Student: The surface this nanobody covers runs from a helical face across neighboring strands and loops. The target is an rRNA small subunit methyltransferase F RNA-binding PUA-like domain-containing protein.

Target sequence: MKKKLNRKEKRSMFLYIKERFGLGKEYFKDFDFFKTRKAIYITTKECLNSQLFKQAETAGIAFLRPNKVLKPTTNFLQLFGKHASKNVITLSREQAERFIRGEDLELDKIKKRGDWVEPGYVIVKYQEHILGCANFKEGVLKNMIAKSRRRHIKEL

Starting nanobody: DVQLVESGGGSVQAGGSLRLSCAASGKDSVFINMGWFRQAPGKEREGVAAGIIFFDTAYYADSVKGRFTVSLDNAENTVYLQMNSLKPEDTALYYCAASRRSSWSLSNPGDWDYWGQGTQVTVSS

Modelled complex:
Amino acid sequence: MKKKLNRKEKRSMFLYIKERFGLGKEYFKDFDFFKTRKAIYITTKECLNSQLFKQAETAGIAFLRPNKVLKPTTNFLQLFGKHASKNVITLSREQAERFIRGEDLELDKIKKRGDWVEPGYVIVKYQEHILGCANFKEGVLKNMIAKSRRRHIKEL
Amino acid sequence: DVQLVESGGGSVQAGGSLRLSCAASGKDSVFINMGWFRQAPGKEREGVAAGIIFFDTAYYADSVKGRFTVSLDNAENTVYLQMNSLKPEDTALYYCAASRRSSWSLSNPGDWDYWGQGTQVTVSS
Repeated sequence: MKKKLNRKEKRSMFLYIKERFGLGKEYFKDFDFFKTRKAIYITTKECLNSQLFKQAETAGIAFLRPNKVLKPTTNFLQLFGKHASKNVITLSREQAERFIRGEDLELDKIKKRGDWVEPGYVIVKYQEHILGCANFKEGVLKNMIAKSRRRHIKEL
Repeated sequence: DVQLVESGGGSVQAGGSLRLSCAASGKDSVFINMGWFRQAPGKEREGVAAGIIFFDTAYYADSVKGRFTVSLDNAENTVYLQMNSLKPEDTALYYCAASRRSSWSLSNPGDWDYWGQGTQVTVSS
């Protein structure tokens, strides 16, 4: 069952996004949100208020998914990831090639000045490209790119 | 600046029920996840239950599964713990906890950023 997020729920979600990834709510001003058992979805305000919303199965795209905490989706990363300023790691070319092939990376060999990542979900970049999401745990950047969706980046 | 205040503790006979509440207050008291820990005399603090904000998914210690239910009211910044079929072994000081982290577990209290003062639950035989 689809449920619109109310004002307090949106505030809580925006606080998470701001605190984890440094993205302010201004990046989402033209959107609105609803949830199901499977995810929080992002959509346009027009779609959410339409009569078709109640009948449509696909009224928006998945934005954040449940795990132990809110997990960014591929849609979140592709739409907003380039604007993130916290818990973002930019890889070298060699590291990026290993990462998109599915390898986990030891973070102590890729230590970044000033932008050290905290345990949990991080956004992985190479130059301006969002490669995917990883889970940082115990010094390791654990790869979360699905095997079937791994990018082929031989032109890095 | 963030305060967690537990209530609802007390004494009950074995088989009874209690409902704990924990209200979060203060600047930016909106949290990602809230949960409950407990500490019995002579034991280490242990995780009891936690809920994921926005979803009905909840996590429980094995010793309380089926007897305890955690729920979150995100709009009121409140977490509840419904405790049914209480046993003397449930006697403990119960703590409310909250985390803004994306990696937490009931087995690691260090993953939780904010803590209440605790509320005593005593179950007599």

How do they meet?

Tutor: All structures and binding outcomes here are predictions, with no measured affinities behind them. Numbering is sequential along each chain, not an antibody scheme. CDR1 lies against the target's helical S12, L15 and Y16. CDR2 reaches target strand residues I40, P66 and L70, while CDR3 spans target E19, R20 and the K68 loop.

Student: What does V30→T in CDR1 do?

Tutor: It is predicted to strengthen binding and becomes the baseline, the design to beat. Threonine keeps valine's contacts with target S12 and L15 and adds R11. Similar in shape but carrying a hydroxyl, it plausibly suits this partly polar helix.

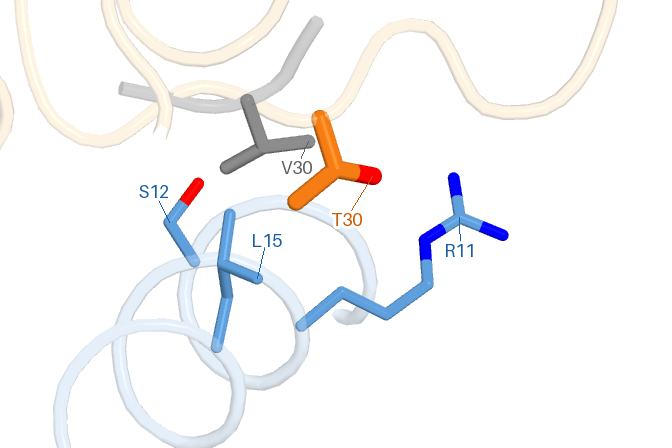
V30→T beside target R11, S12 and L15, with the old side chain gray, the new one orange and target residues blue. These views use one predicted model apiece and draw its polar contacts as dashes; the text counts only contacts that most of the models share.

Student: What about I52→F in CDR2 with R100→W in CDR3?

Tutor: This mutant ranks lower, so the baseline stays. Position 52 trades target K68 for P66, V69 and L70. Tryptophan keeps target L15 and adds E19, but lacks arginine's charge, and several helix contacts disappear elsewhere. Either mutation could be responsible.

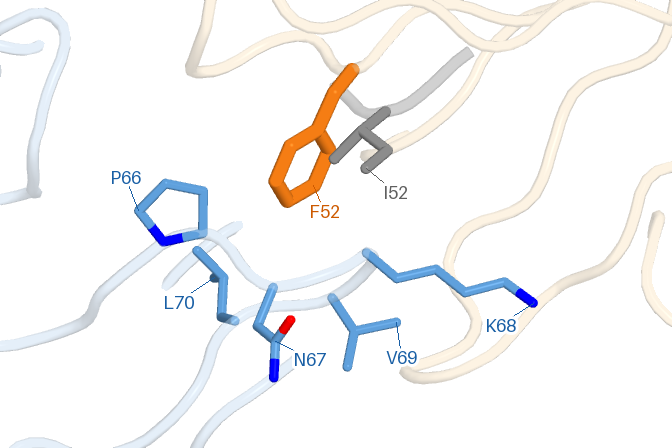
I52→F beside target residues P66 through L70.

Student: And T30→I with S102→A in CDR3?

Tutor: The ranking is essentially unchanged, and neither is kept. Isoleucine loses target L15, while alanine retains serine's contacts with target Y16, E19 and R20. The serine hydroxyl seems dispensable in this combination.

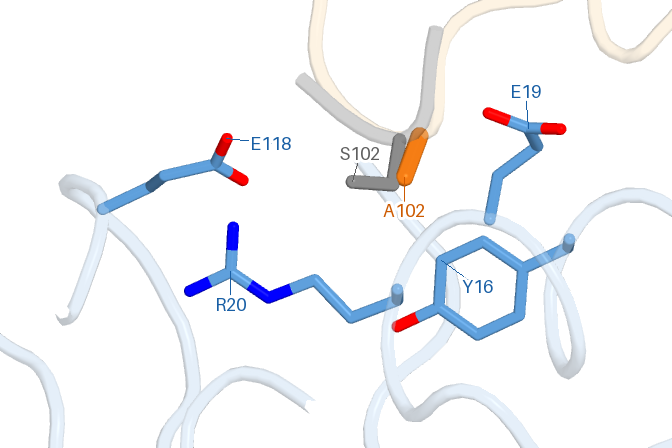
S102→A among target Y16, E19, R20 and E118.

Student: How do T30→Q, F31→M and F54→Y fare together?

Tutor: They rank far lower and are dropped. In the baseline, binder T30 and the F31 backbone meet the helix, while CDR2's F54 nestles against target E9, S12, M13, I40 and L70. The mutant cannot be placed reliably, so its contacts offer no explanation.

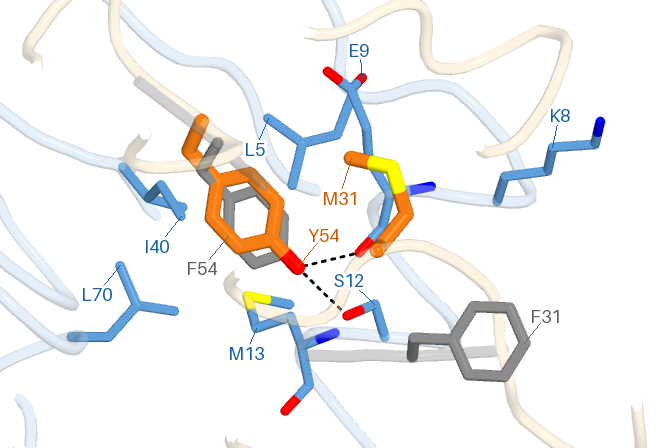
F54→Y and F31→M with target residues including E9, S12, M13, I40 and L70.

Student: What happens with S102→G and W104→F, both in CDR3?

Tutor: The pair is computed to be unfavorable and is set aside. Glycine gives up serine's packing against target Y16, E19 and R20. Phenylalanine touches target K68 and V69, but the hydrogen bonds to K68 are gone. Either loss could matter.

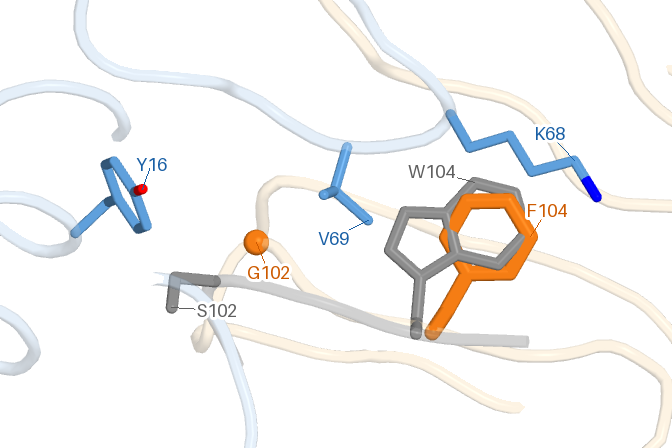
S102→G and W104→F near target Y16, K68 and V69, with the old binder laid onto the new pose.

Student: And I32→M alone, in CDR1?

Tutor: It is predicted to weaken binding, so isoleucine stays. Isoleucine touches both target L15 and Y16, whereas methionine reaches only Y16. A branched, less flexible side chain may fit this hydrophobic patch better.

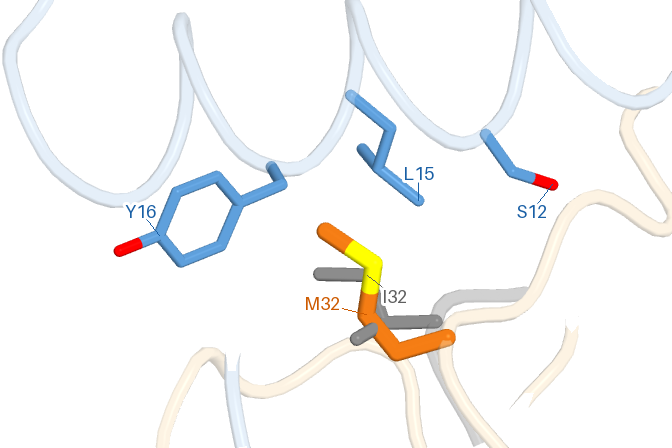
I32→M beside target S12, L15 and Y16.

Student: What about Y59→E in CDR2 with S102→I?

Tutor: That mutant ranks far lower and is discarded, with no trustworthy bound arrangement. It removes a tyrosine that lies against target K68 and hydrogen-bonds to its backbone. It also adds bulk where serine meets the helix. Both are plausible costs, but neither is isolated.

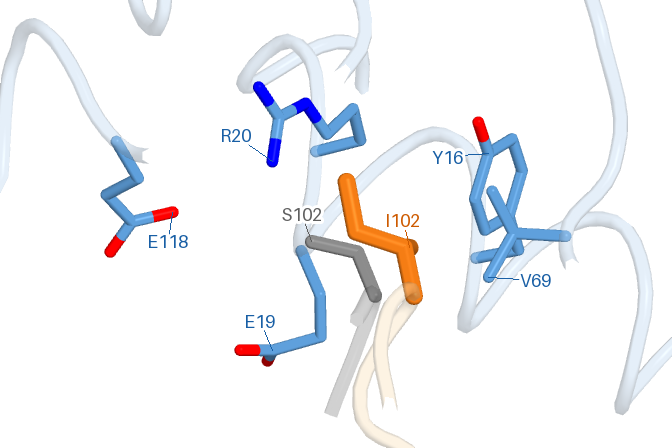
S102→I near target Y16, E19 and R20, with the mutant laid onto the baseline's pose.

Student: How about F55→Y in CDR2 and S103→F in CDR3?

Tutor: This mutant is predicted to bind more tightly and becomes the baseline. Tyrosine keeps target I40 and P66, adds K35 and R37, and hydrogen-bonds to the backbone of T36, A39 and I40, which phenylalanine's side chain cannot do. At 103, serine only grazes the target, whereas the new ring rests against target E118 and P119. Both mutations may contribute.

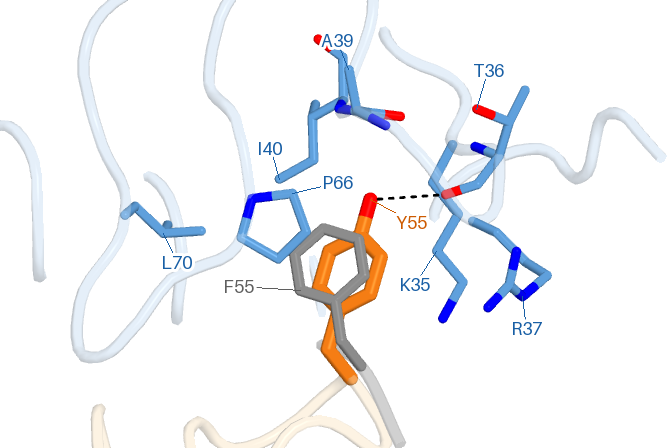
F55→Y among target K35, T36, R37, A39, I40, P66 and L70.

Student: What do T30→I, F31→K and Y59→E do?

Tutor: They are computed to be strongly unfavorable, and none is kept. Baseline T30 now hydrogen-bonds to target R11, F31's backbone to target S12, and Y59 to target N67 and K68. The mutant has no dependable pose, so blame cannot be assigned.

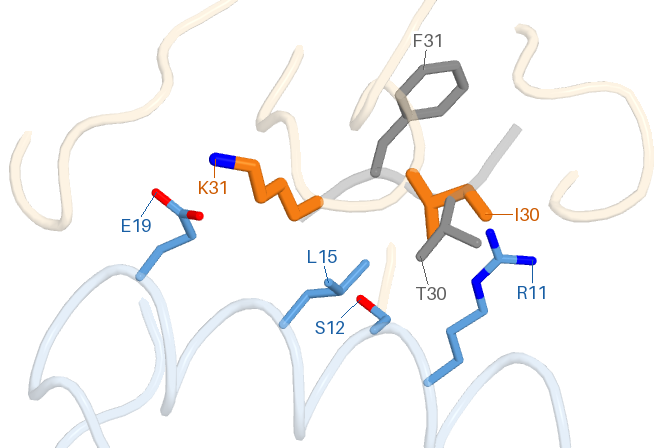
T30→I and F31→K near target R11, S12, L15 and E19.

Student: And R100→K by itself?

Tutor: It ranks about level, so the baseline retains arginine. Both side chains are long and positive, and both lie against target L15, which may explain the tolerance.

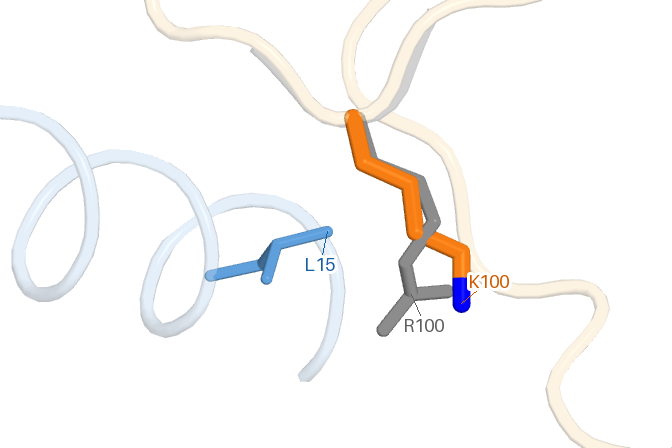
R100→K beside target L15.

Student: What about I52→L with Y59→Q?

Tutor: The pair ranks higher, and both carry forward. Leucine exchanges target K68 for the hydrophobic P66, V69 and L70, and binder T57 gains contact with target P66. Glutamine still touches target K68, without tyrosine's hydrogen bonds. Leucine may fit well, but phenylalanine reaches the same patch in a lower-ranking mutant, so those contacts alone don't explain the gain.

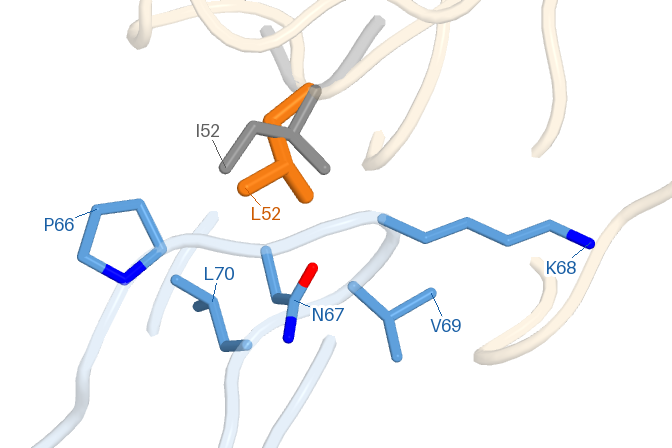
I52→L beside target residues P66 through L70.

Student: What comes of M34→V in CDR1 with R100→K and W112→F in CDR3?

Tutor: Together they are computed to be favorable, giving a new baseline. Lysine keeps target L15, and positions 34 and 112 have no stable target contact before or after. Since R100→K alone is neutral on an earlier baseline, the other two might adjust how the loops sit, but the contacts don't show why.

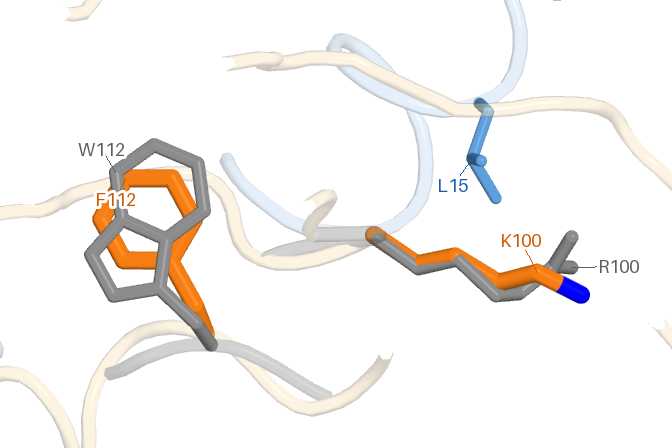
R100→K and W112→F, with target L15.

Student: And F54→Q with S105→T in CDR3?

Tutor: Predicted binding is far weaker, so neither stays. The nanobody shifts to a different pose. Phenylalanine's packing against target E9, S12 and I40 and its backbone hydrogen bond to K35 vanish, and glutamine merely brushes target T44. Position 105 makes little contact either way, so losing the ring is the likelier cause, though it isn't isolated.

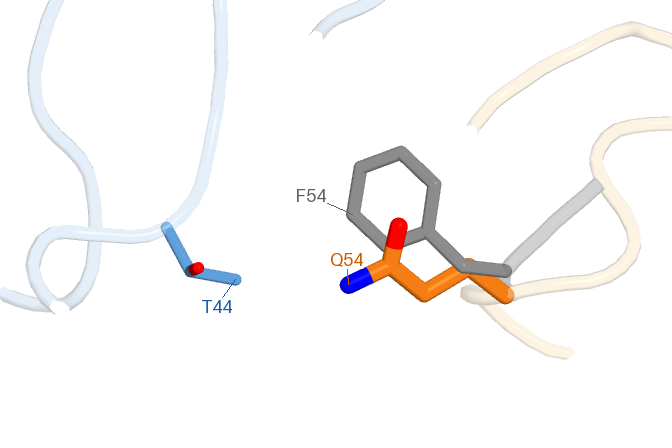
F54→Q near target T44, with the old binder laid onto the new pose.

Student: How do K100→W, S102→D and F103→L fare?

Tutor: They rank far lower and are dropped. In the baseline, this CDR3 stretch touches target L15, hydrogen-bonds to R20 and covers E118 and P119. The mutations make it more negative near target E19 and E118, which might hurt, but the mutant's placement is too uncertain to tell.

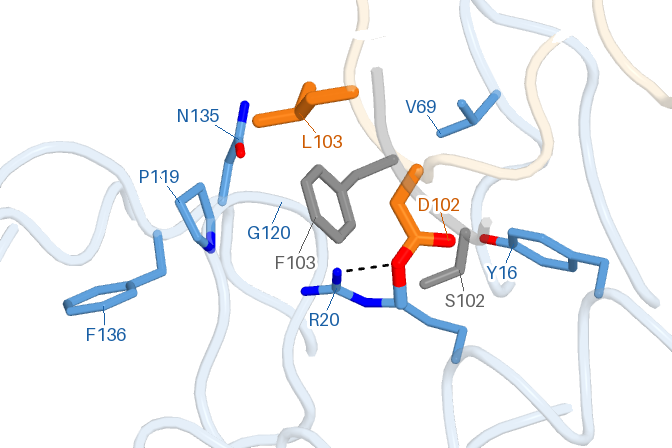
S102→D and F103→L with target residues including Y16, R20, V69 and P119.

Student: What about Y55→F with S102→D?

Tutor: This pair is predicted to weaken binding greatly, and the baseline stands. Aspartate forms a salt bridge with target R20 but loses E19, and binder F103 leaves target E118 and P119. Without its hydroxyl, position 55 loses the hydrogen bonds to target T36 and A39. A new salt bridge need not repay the losses around it.

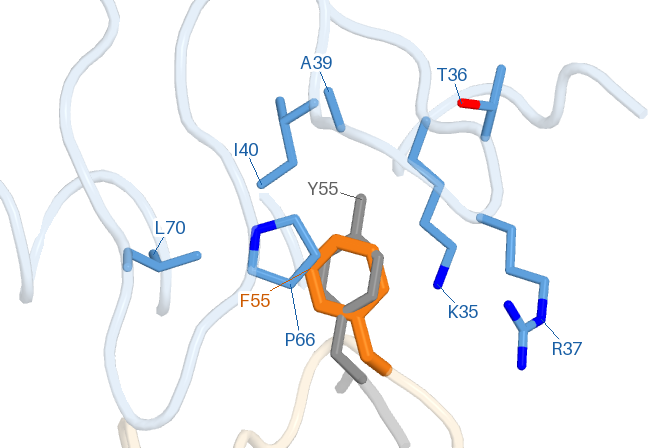
Y55→F among target K35, T36, R37, A39, I40, P66 and L70.

Student: And Y55→A alone?

Tutor: It ranks lower, so tyrosine stays. Alanine retains only target P66, and binder L52 also loses its hydrophobic contacts. Tyrosine thus appears both to grip the target and to help seat the rest of CDR2.

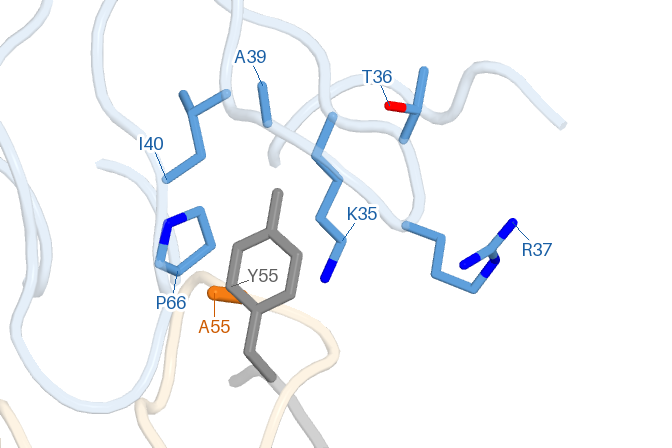
Y55→A among target K35, T36, R37, A39, I40 and P66.

Student: What does K100→L do?

Tutor: The mutant is predicted to bind far more weakly and is rejected. Lysine lies against target L15, while leucine only skims L15 and E19. Positive charge near target E19 may matter: arginine forms a salt bridge there in the starting design, lysine substitutes for it, and both tryptophan-containing mutants rank lower. Lysine shows no such bridge, however, so this remains an inference.

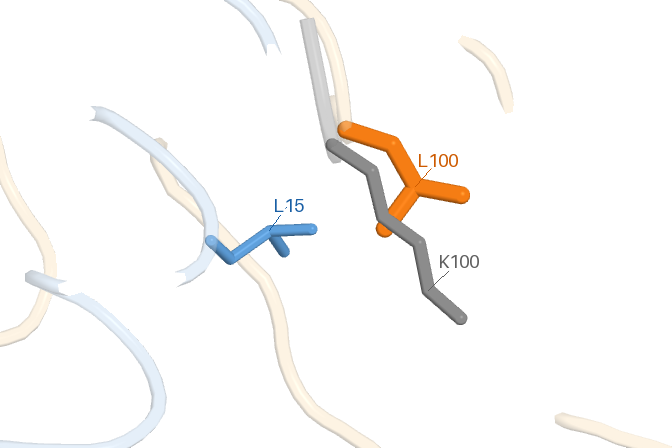
K100→L beside target L15.

Student: And L52→M with F103→S?

Tutor: These are computed to be unfavorable and are not kept. Methionine holds target V69 and L70 but loses P66, while serine gives up the ring's packing against target E118 and P119. Hydrogen bonds from binder S102 to target R20 and from binder W104 to the target K68 backbone also disappear. The two mutations' effects cannot be separated.

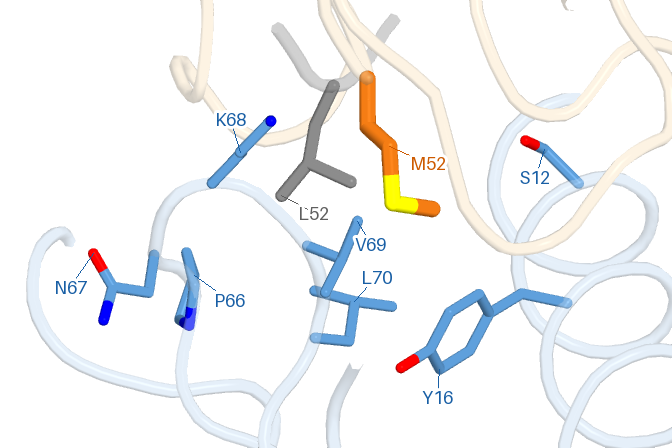
L52→M with target S12, Y16 and P66 through L70.

Student: Which design ranks highest overall?

Tutor: The one carrying V30→T, M34→V, I52→L, F55→Y, Y59→Q, R100→K, S103→F and W112→F. It ranks far higher than the start, and its interface is predicted with confidence.

Final nanobody: DVQLVESGGGSVQAGGSLRLSCAASGKDSTFINVGWFRQAPGKEREGVAAGLIFYDTAQYADSVKGRFTVSLDNAENTVYLQMNSLKPEDTALYYCAASKRSFWSLSNPGDFDYWGQGTQVTVSS

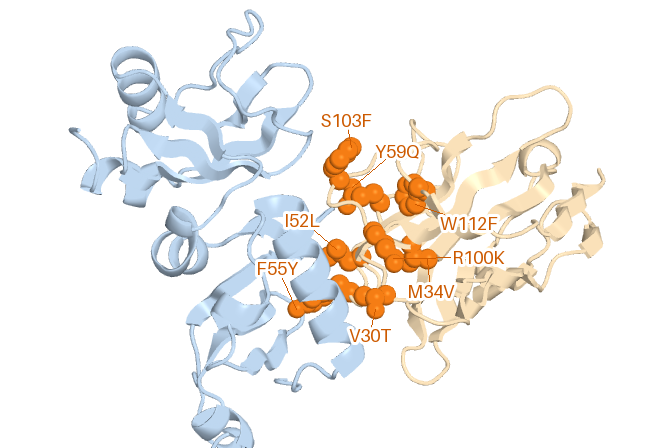
The whole final complex, with the target pale blue, the binder pale orange and side chains that differ from the start as orange spheres.

Student: So what does this target want from a binder?

Tutor: Along the target helix, the predictions favor a small polar threonine at binder position 30, branched isoleucine at 32, and lysine or arginine at 100. In CDR2 they favor tyrosine at 55, whose ring packs while its hydroxyl reaches the target backbone. Single mutations support each of these.

With less certainty, since the evidence comes from combined mutations, they favor leucine at 52 against target P66, V69 and L70, and phenylalanine at 54 between helix and strand. They also favor glutamine at 59 and tryptophan at 104 beside target K68, a small serine or alanine at 102, and phenylalanine at 103 over target E118 and P119.

They disfavor methionine at 32, alanine at 55 and especially leucine at 100. Every mutant that replaces binder F31 or F54, or puts an acidic residue at 59 or 102, also ranks far lower, although each carries other mutations too.